# A nanobody against a Carnobacteriaceae DUF1637 protein

The site on this DUF1637 domain-containing protein from Carnobacteriaceae posed an awkward chemical problem. Its strands and loops mixed several glutamates and small polar residues with little hydrophobic surface, so a binder had to bury something worthwhile without stranding charges or hydrogen-bonding groups away from water. All the complexes here were modeled, and the binding outcomes are predictions drawn from them rather than measurements.

Target sequence: MGNIANQAGVCFSFDTFKTVKKVLAKSEKIDRHNHIGHQIVFVIVKGSVTVLLDGQEEHLLTPGTVLTFNGEHTIEAEANEHSEIFVTLIKE

Starting nanobody: QVQLVESGGGSVQAGGSLRLSCAASGRTSDIYEMAWFRQAPGKERENVAVINLRNGNIYYAESVKGRFTISRDNAKNTVYLQMNSLKPEDTAVYYCAAYTQWYDSSGKIRYKRYWGQGTQVTVSS

In silico complex, binder last:
């Protein structure tokens, strides 16, 4: 049957994927990191977030935007406003 | 390879209006998204409005919703920020940003963001 999650933190954790909701205050940062062996799906549902991949590739994300990238690459981000995102890590 | 020139800044009394322009030149076909940011003295630069040039999606910061409107002209090389009902807290340097994407010689997609020099907006009470 279906499962619903709407609070910050780990929403779902299965053998094949993990979904995390992050709620970020204005100017809050996500430190540079990676997730080797995963494909990452980054969905913004509220606010505005600037993402930097591999320290160079900058993306400005707003609600309705999906970013995907291989977890071999690093990601860091900064919330331009109060923001809410879902990050899904899919095992390869 | 993209140049951005902002214009239209100036001084206005609270409740007034200003219209900012950002003219892009160079490899403008690579631009997929344009944005306005602002930075007030002693504060961090903040996002004001965003327009996706490929699908038309628009985002506004909560502090400007209902007062500011982002738009583009028919040539799609210029975006505007119509600022109505201006408040003293809107006083800032306003910057235009352009986000580009292209395929490099190996076929890999690449991204780069460009800034304009900024234009001052001053709102007096």
């Amino acid at each position: 049957m279906g499962n619903i999650a709407n609070q910050a933190g780990v929403c779902f954790s299965f053998d094949t994927f993990k979904t995390v909701k992050k709620v970020l205050a204005k100017s809050e940062k996500i430190d540079r990191h990676n997730h080797i062996g995963h494909q990452i799906v980054f969905v913004i549902v509220k606010g505005s977030v600037t993402v930097l991949l591999d320290g160079q590739e900058e993306h400005l994300l707003t609600p309705g935007t999906v970013l995907t990238f291989n977890g071999e690459h690093t990601i860091e981000a900064e919330a331009n406003e109060h923001s809410e995102i879902f990050v899904t890590l899919i095992k390869e | 390879q993209v140049q951005l020139v902002e214009s239209g800044g100036g001084s206005v009394q609270a409740g007034g209006s200003l219209r900012l322009s950002c003219a892009a030149s160079g490899r403008t076909s690579d631009i997929y998204e344009m944005a306005w940011f602002r930075q007030a003295p002693g504060k961090e630069r903040e996002n004001v409005a965003v327009i996706n040039l490929r699908n038309g999606n628009i985002y506004y910061a909560e502090s400007v919703k209902g007062r500011f409107t982002i738009s583009r002209d028919n040539a799609k090389n210029t975006v505007y920020l119509q600022m109505n009902s201006l408040k003293p807290e809107d006083t800032a340097v306003y910057y235009c940003a352009a986000y580009t994407q292209w395929y490099d010689s190996s076929g890999k997609i690449r991204y780069k963001r460009y800034w304009g020099q900024g234009t001052q907006v001053t709102v007096s009470s």

Residues are numbered sequentially along each chain, not by an antibody scheme. The starting nanobody, which could not be placed reliably on the target, was the first baseline. Each variant carried one swap and was compared with the baseline, the best design up to that point.

1. Y99H, in CDR3, underperformed the baseline in silico. Histidine offered a smaller, more polar ring than tyrosine, but neither design settled into a dependable pose, so no contact could account for the difference. Y99 stayed.

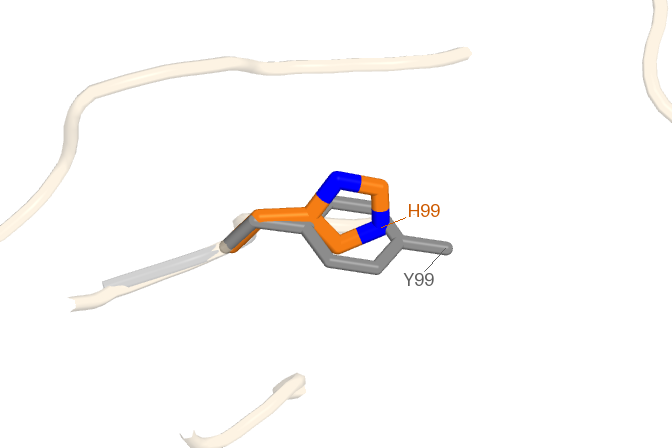
Y99H, with the old binder laid onto the new pose and no target residue near enough to draw; close-ups show the old side chain in gray, the new in orange and target residues in blue. Only one of the repeated predictions is pictured each time, with dashes for its possible hydrogen bonds; the text goes by what most predictions agree on, which may be fewer bonds.

2. Y111N, further along CDR3, also underperformed and was dropped. It traded a broad aromatic face for a short amide. With the binder's placement uncertain before and after, the cause remained open.

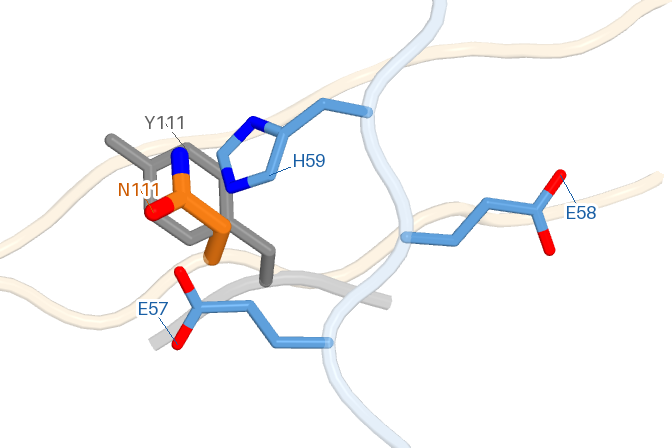
Y111N, shown with target E57, E58 and H59.

3. Reversing a CDR3 charge with R113D gave a variant that underperformed. An added carboxylate might be unwelcome near an acidic surface, but neither model was firm enough to show that. The arginine was kept.

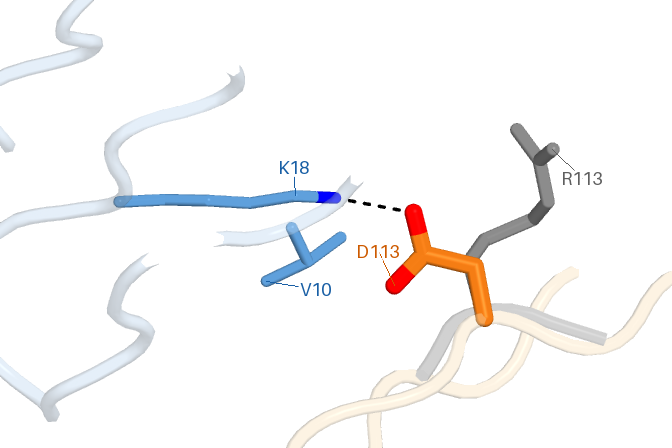
R113D with target V10 and K18, the old binder laid onto the new pose.

4. I109P, in CDR3, outperformed the starting design in silico and became the baseline. The complex now had a credible pose, although the proline itself made no persistent contact with the target. Because proline restricts the backbone, it may have helped indirectly, by favoring a loop shape that presented its neighbors well.

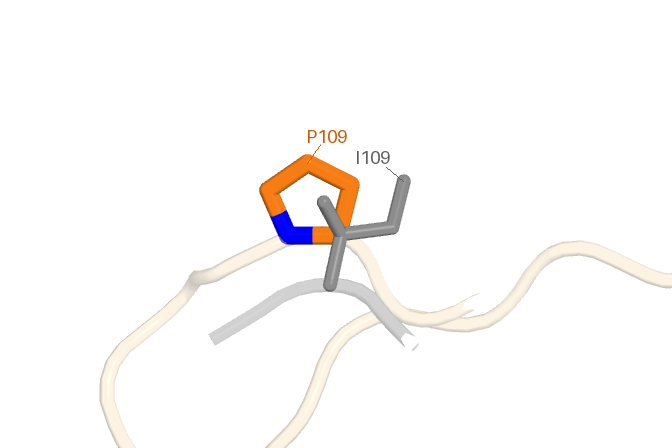
I109P, with no target residue close enough to draw.

5. With Y111I, the design underperformed by a wide margin, and Y111 was retained. In the baseline this tyrosine lay against target E57 and H59; with isoleucine the pose became uncertain. Since asparagine had also fared poorly, the position probably needed the ring's reach and flat face, which neither a small polar group nor a branched hydrophobe supplied.

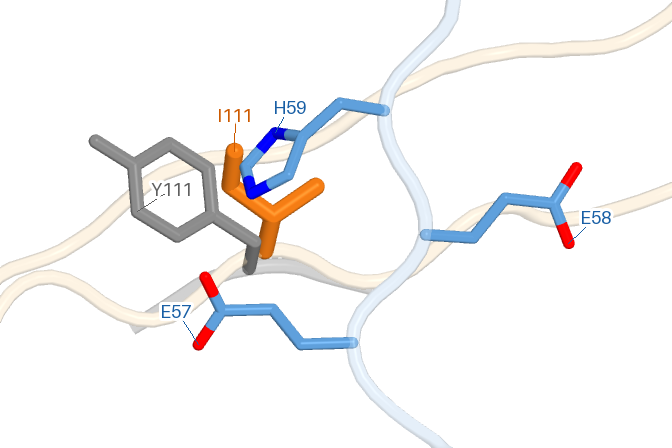
Y111I with target E57, E58 and H59, the variant laid onto the earlier design's pose.

6. Y59W, in CDR2, strongly outperformed the baseline and was carried forward. The tyrosine had rested on target G47, S48, T62 and P63. Tryptophan kept those contacts, reached target E81 and added a hydrogen bond to the G47 backbone. The indole seemed well suited to this patch of small residues, offering both a wider face and an NH donor. Elsewhere, binder R113 came to lie against target E58, while binder E62 moved near target E81, a potentially repulsive pairing that did not cancel the gain.

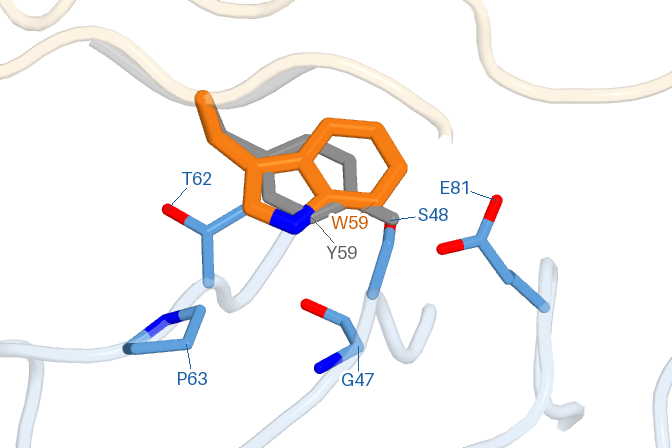
Y59W, shown with target G47, S48, T62, P63 and E81.

7. At the same position, W59K underperformed badly and was discarded. The model no longer found a reliable placement. Lysine could in principle donate a hydrogen bond or pair with target E81, but its flexible chain was evidently a poor substitute for a ring spread across the patch.

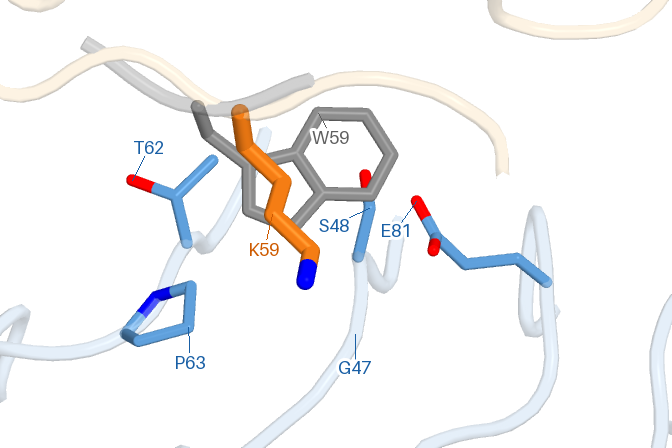
W59K, shown with target G47, S48, T62, P63 and E81.

8. R54G, also in CDR2, heavily underperformed, so R54 stayed. The arginine had no lasting contact with the target, yet the pose became doubtful without it. The contacts did not explain this; a looser loop or the loss of positive charge were both possibilities.

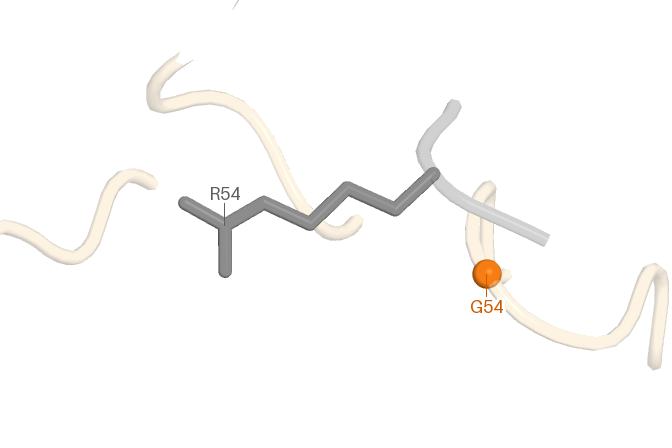
R54G, with no target residue close enough to draw.

9. The CDR3 swap Y99K underperformed by a large margin and was set aside. The tyrosine had leaned on target L60, and the lysine variant lacked a well-defined pose. Taken with the histidine result, this suggested that the leucine was better covered by a large, mostly nonpolar ring than by a more polar side chain.

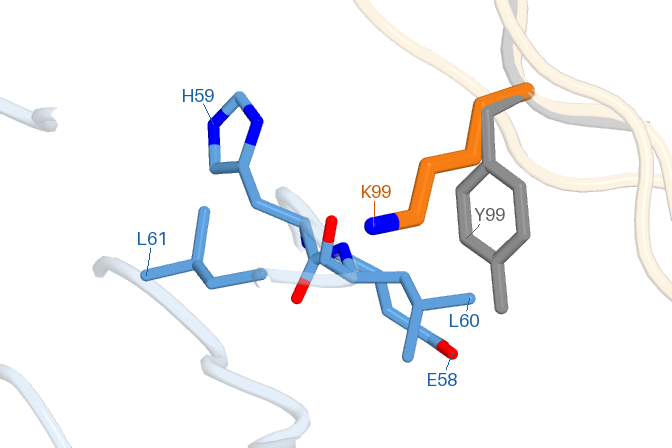
Y99K with target E58, H59, L60 and L61, the variant laid onto the earlier design's pose.

10. Shortening a CDR1 side chain with E33D left the design far underperforming the baseline, which stood. Aspartate, like glutamate, only grazed target L60. The like-charge approach of binder E62 to target E81 disappeared, with no net benefit. These contacts did not explain so large a drop.

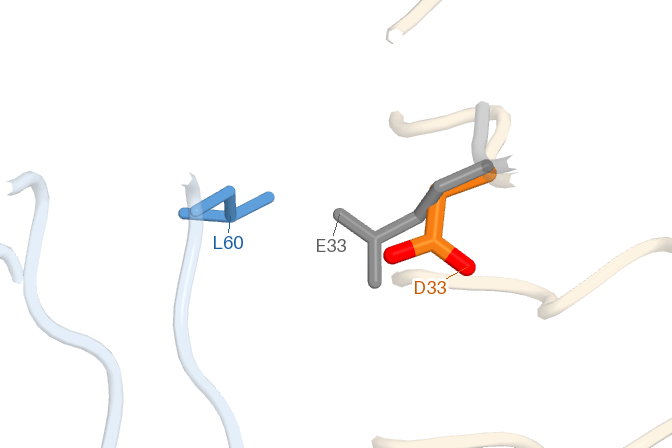
E33D, shown with target L60.

11. E33H likewise underperformed severely and was not kept. The glutamate's faint contact with target L60 gave way to an unresolved placement. Removing the negative charge was therefore not sufficient, at least when a rigid ring took its place.

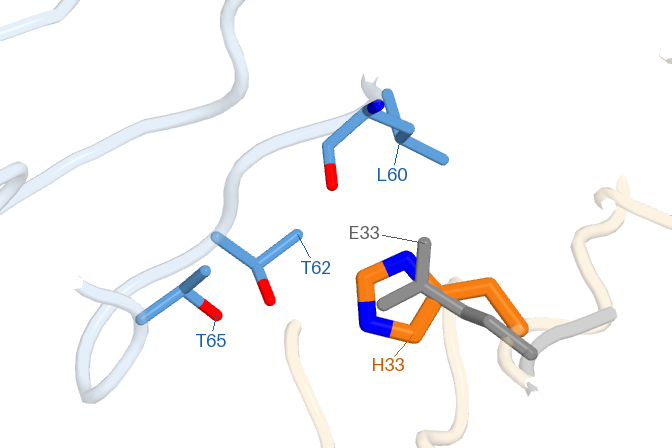
E33H, shown with target L60, T62 and T65.

12. The variant with E33W greatly underperformed as well, leaving E33 in the baseline. Tryptophan might have covered more of target L60 than glutamate did, but the complex lost its definition. Two failed rings hinted that this spot had little room for bulky, rigid groups.

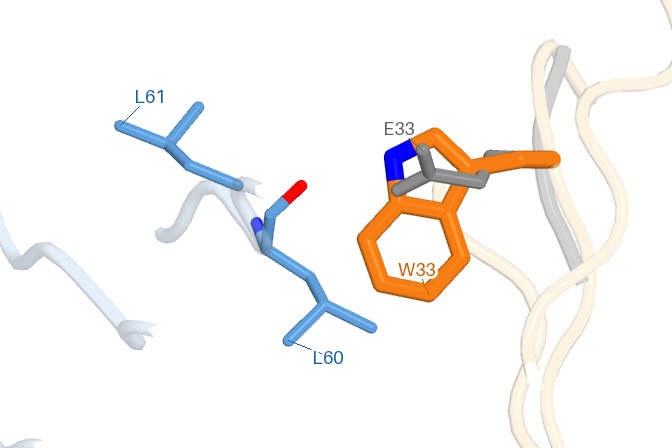
E33W with target L60 and L61, the variant laid onto the earlier design's pose.

13. Next door in CDR1, Y32F underperformed sharply and was rejected. The tyrosine had only brushed target H59, yet removing its hydroxyl left the pose uncertain. No hydrogen bond to the target accounted for this, though the hydroxyl may have supported the binder's own loops.

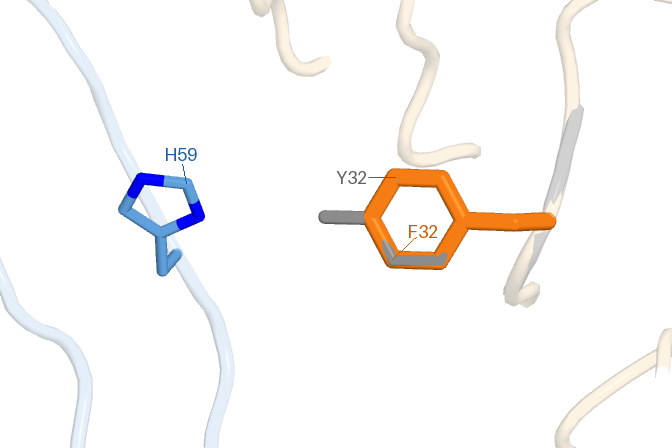
Y32F with target H59, the variant laid onto the earlier design's pose.

14. Back in CDR2, W59S underperformed the baseline by far, and the tryptophan remained. No trustworthy pose survived. Serine was presumably too small to span the patch from target G47 to E81. Both aromatic residues tried here had supported a defined complex, whereas neither nonaromatic one did.

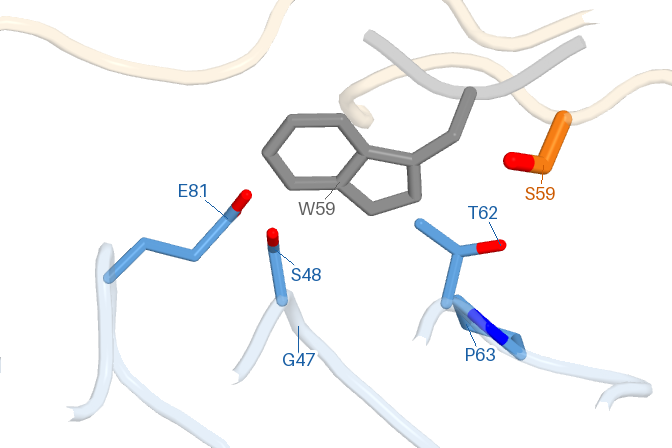
W59S, shown with target G47, S48, T62, P63 and E81.

15. E33Q, in CDR1, outperformed the baseline in silico and replaced it. Where glutamate had merely grazed target L60, glutamine formed a hydrogen bond to its backbone. The amide kept glutamate's length and flexibility while shedding the charge and gaining a donor. That combination plausibly mattered: aspartate was shorter and still charged, while histidine and tryptophan carried their donors on rigid rings.

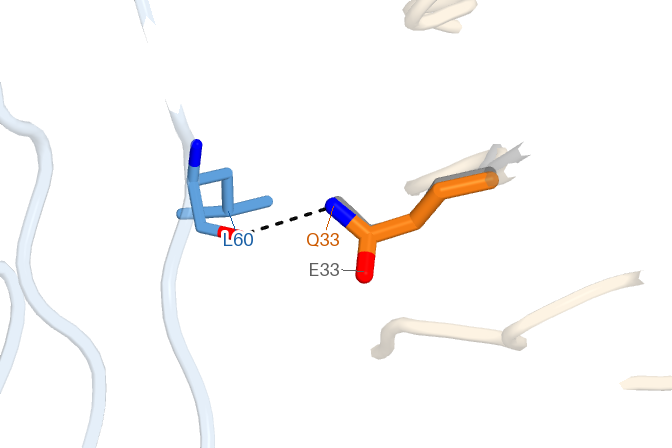
E33Q, shown with target L60.

16. R113N, in CDR3, underperformed steeply, so the arginine was preserved. In this baseline R113 lay along target E58 and formed a salt bridge with it. Asparagine had neither the reach nor the charge, and the binder could no longer be placed with assurance. The earlier result with aspartate was consistent with a need for a long, positive side chain.

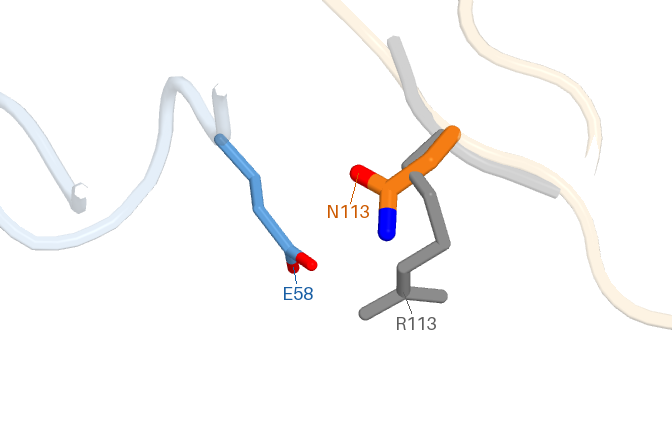
R113N with target E58, the variant laid onto the earlier design's pose.

17. A35L, at the end of CDR1, substantially underperformed and was not adopted. The alanine had sat just within reach of target L60. Leucine might have filled out that contact, but the pose became unreliable, perhaps because it crowded the binder residues already surrounding L60.

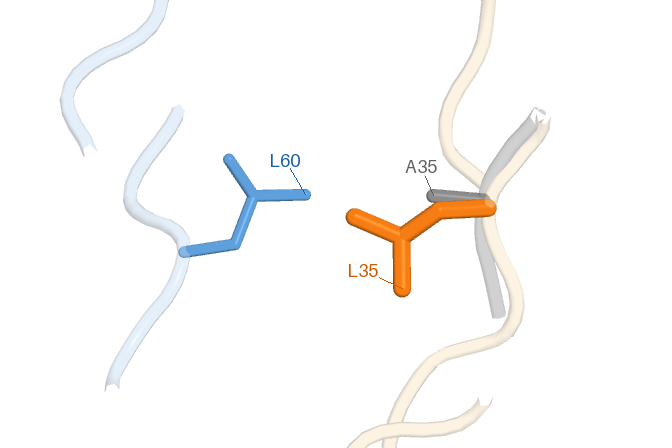
A35L with target L60, the variant laid onto the earlier design's pose.

The best design overall was variant 15, combining I109P, Y59W and E33Q. It far outperformed the starting nanobody in silico and had a confidently predicted interface.

Final nanobody: QVQLVESGGGSVQAGGSLRLSCAASGRTSDIYQMAWFRQAPGKERENVAVINLRNGNIWYAESVKGRFTISRDNAKNTVYLQMNSLKPEDTAVYYCAAYTQWYDSSGKPRYKRYWGQGTQVTVSS

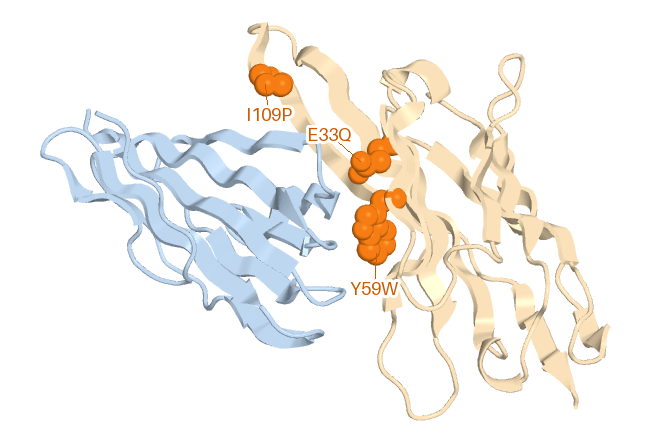
The final complex, with the target in pale blue, the binder in pale orange and side chains that differ from the start as orange spheres.

For this target, the predictions favored covering L60 with nonpolar surface and hydrogen bonding to exposed backbone. Binder F37, N47, V50 and Y99 gathered around that leucine, while a slender, neutral amide at binder position 33 bonded to its backbone. Position 59 did best with tryptophan, which in the final model covered target G47, S48, T62 and E81 and bonded to the G47 backbone. CDR3 favored tyrosine at 111, against target E57 and H59, and a long cation at 113 for target E58.

The framework added polar contacts that no swap tested. Binder E46 formed a salt bridge with target K26, binder E44 and N47 hydrogen bonded to target S27 and S48 respectively, and binder E62 made a backbone hydrogen bond with target E81. Two like-charge pairs persisted, binder E44 with target E78 and binder E62 with target E81.

The predictions argued against giving up the aromatic residues at binder positions 59, 99 and 111, putting an acid or a ring at 33, enlarging A35, or removing the charge at 113. They also favored keeping binder Y32, R54 and P109, which mattered despite making little or no contact with the target.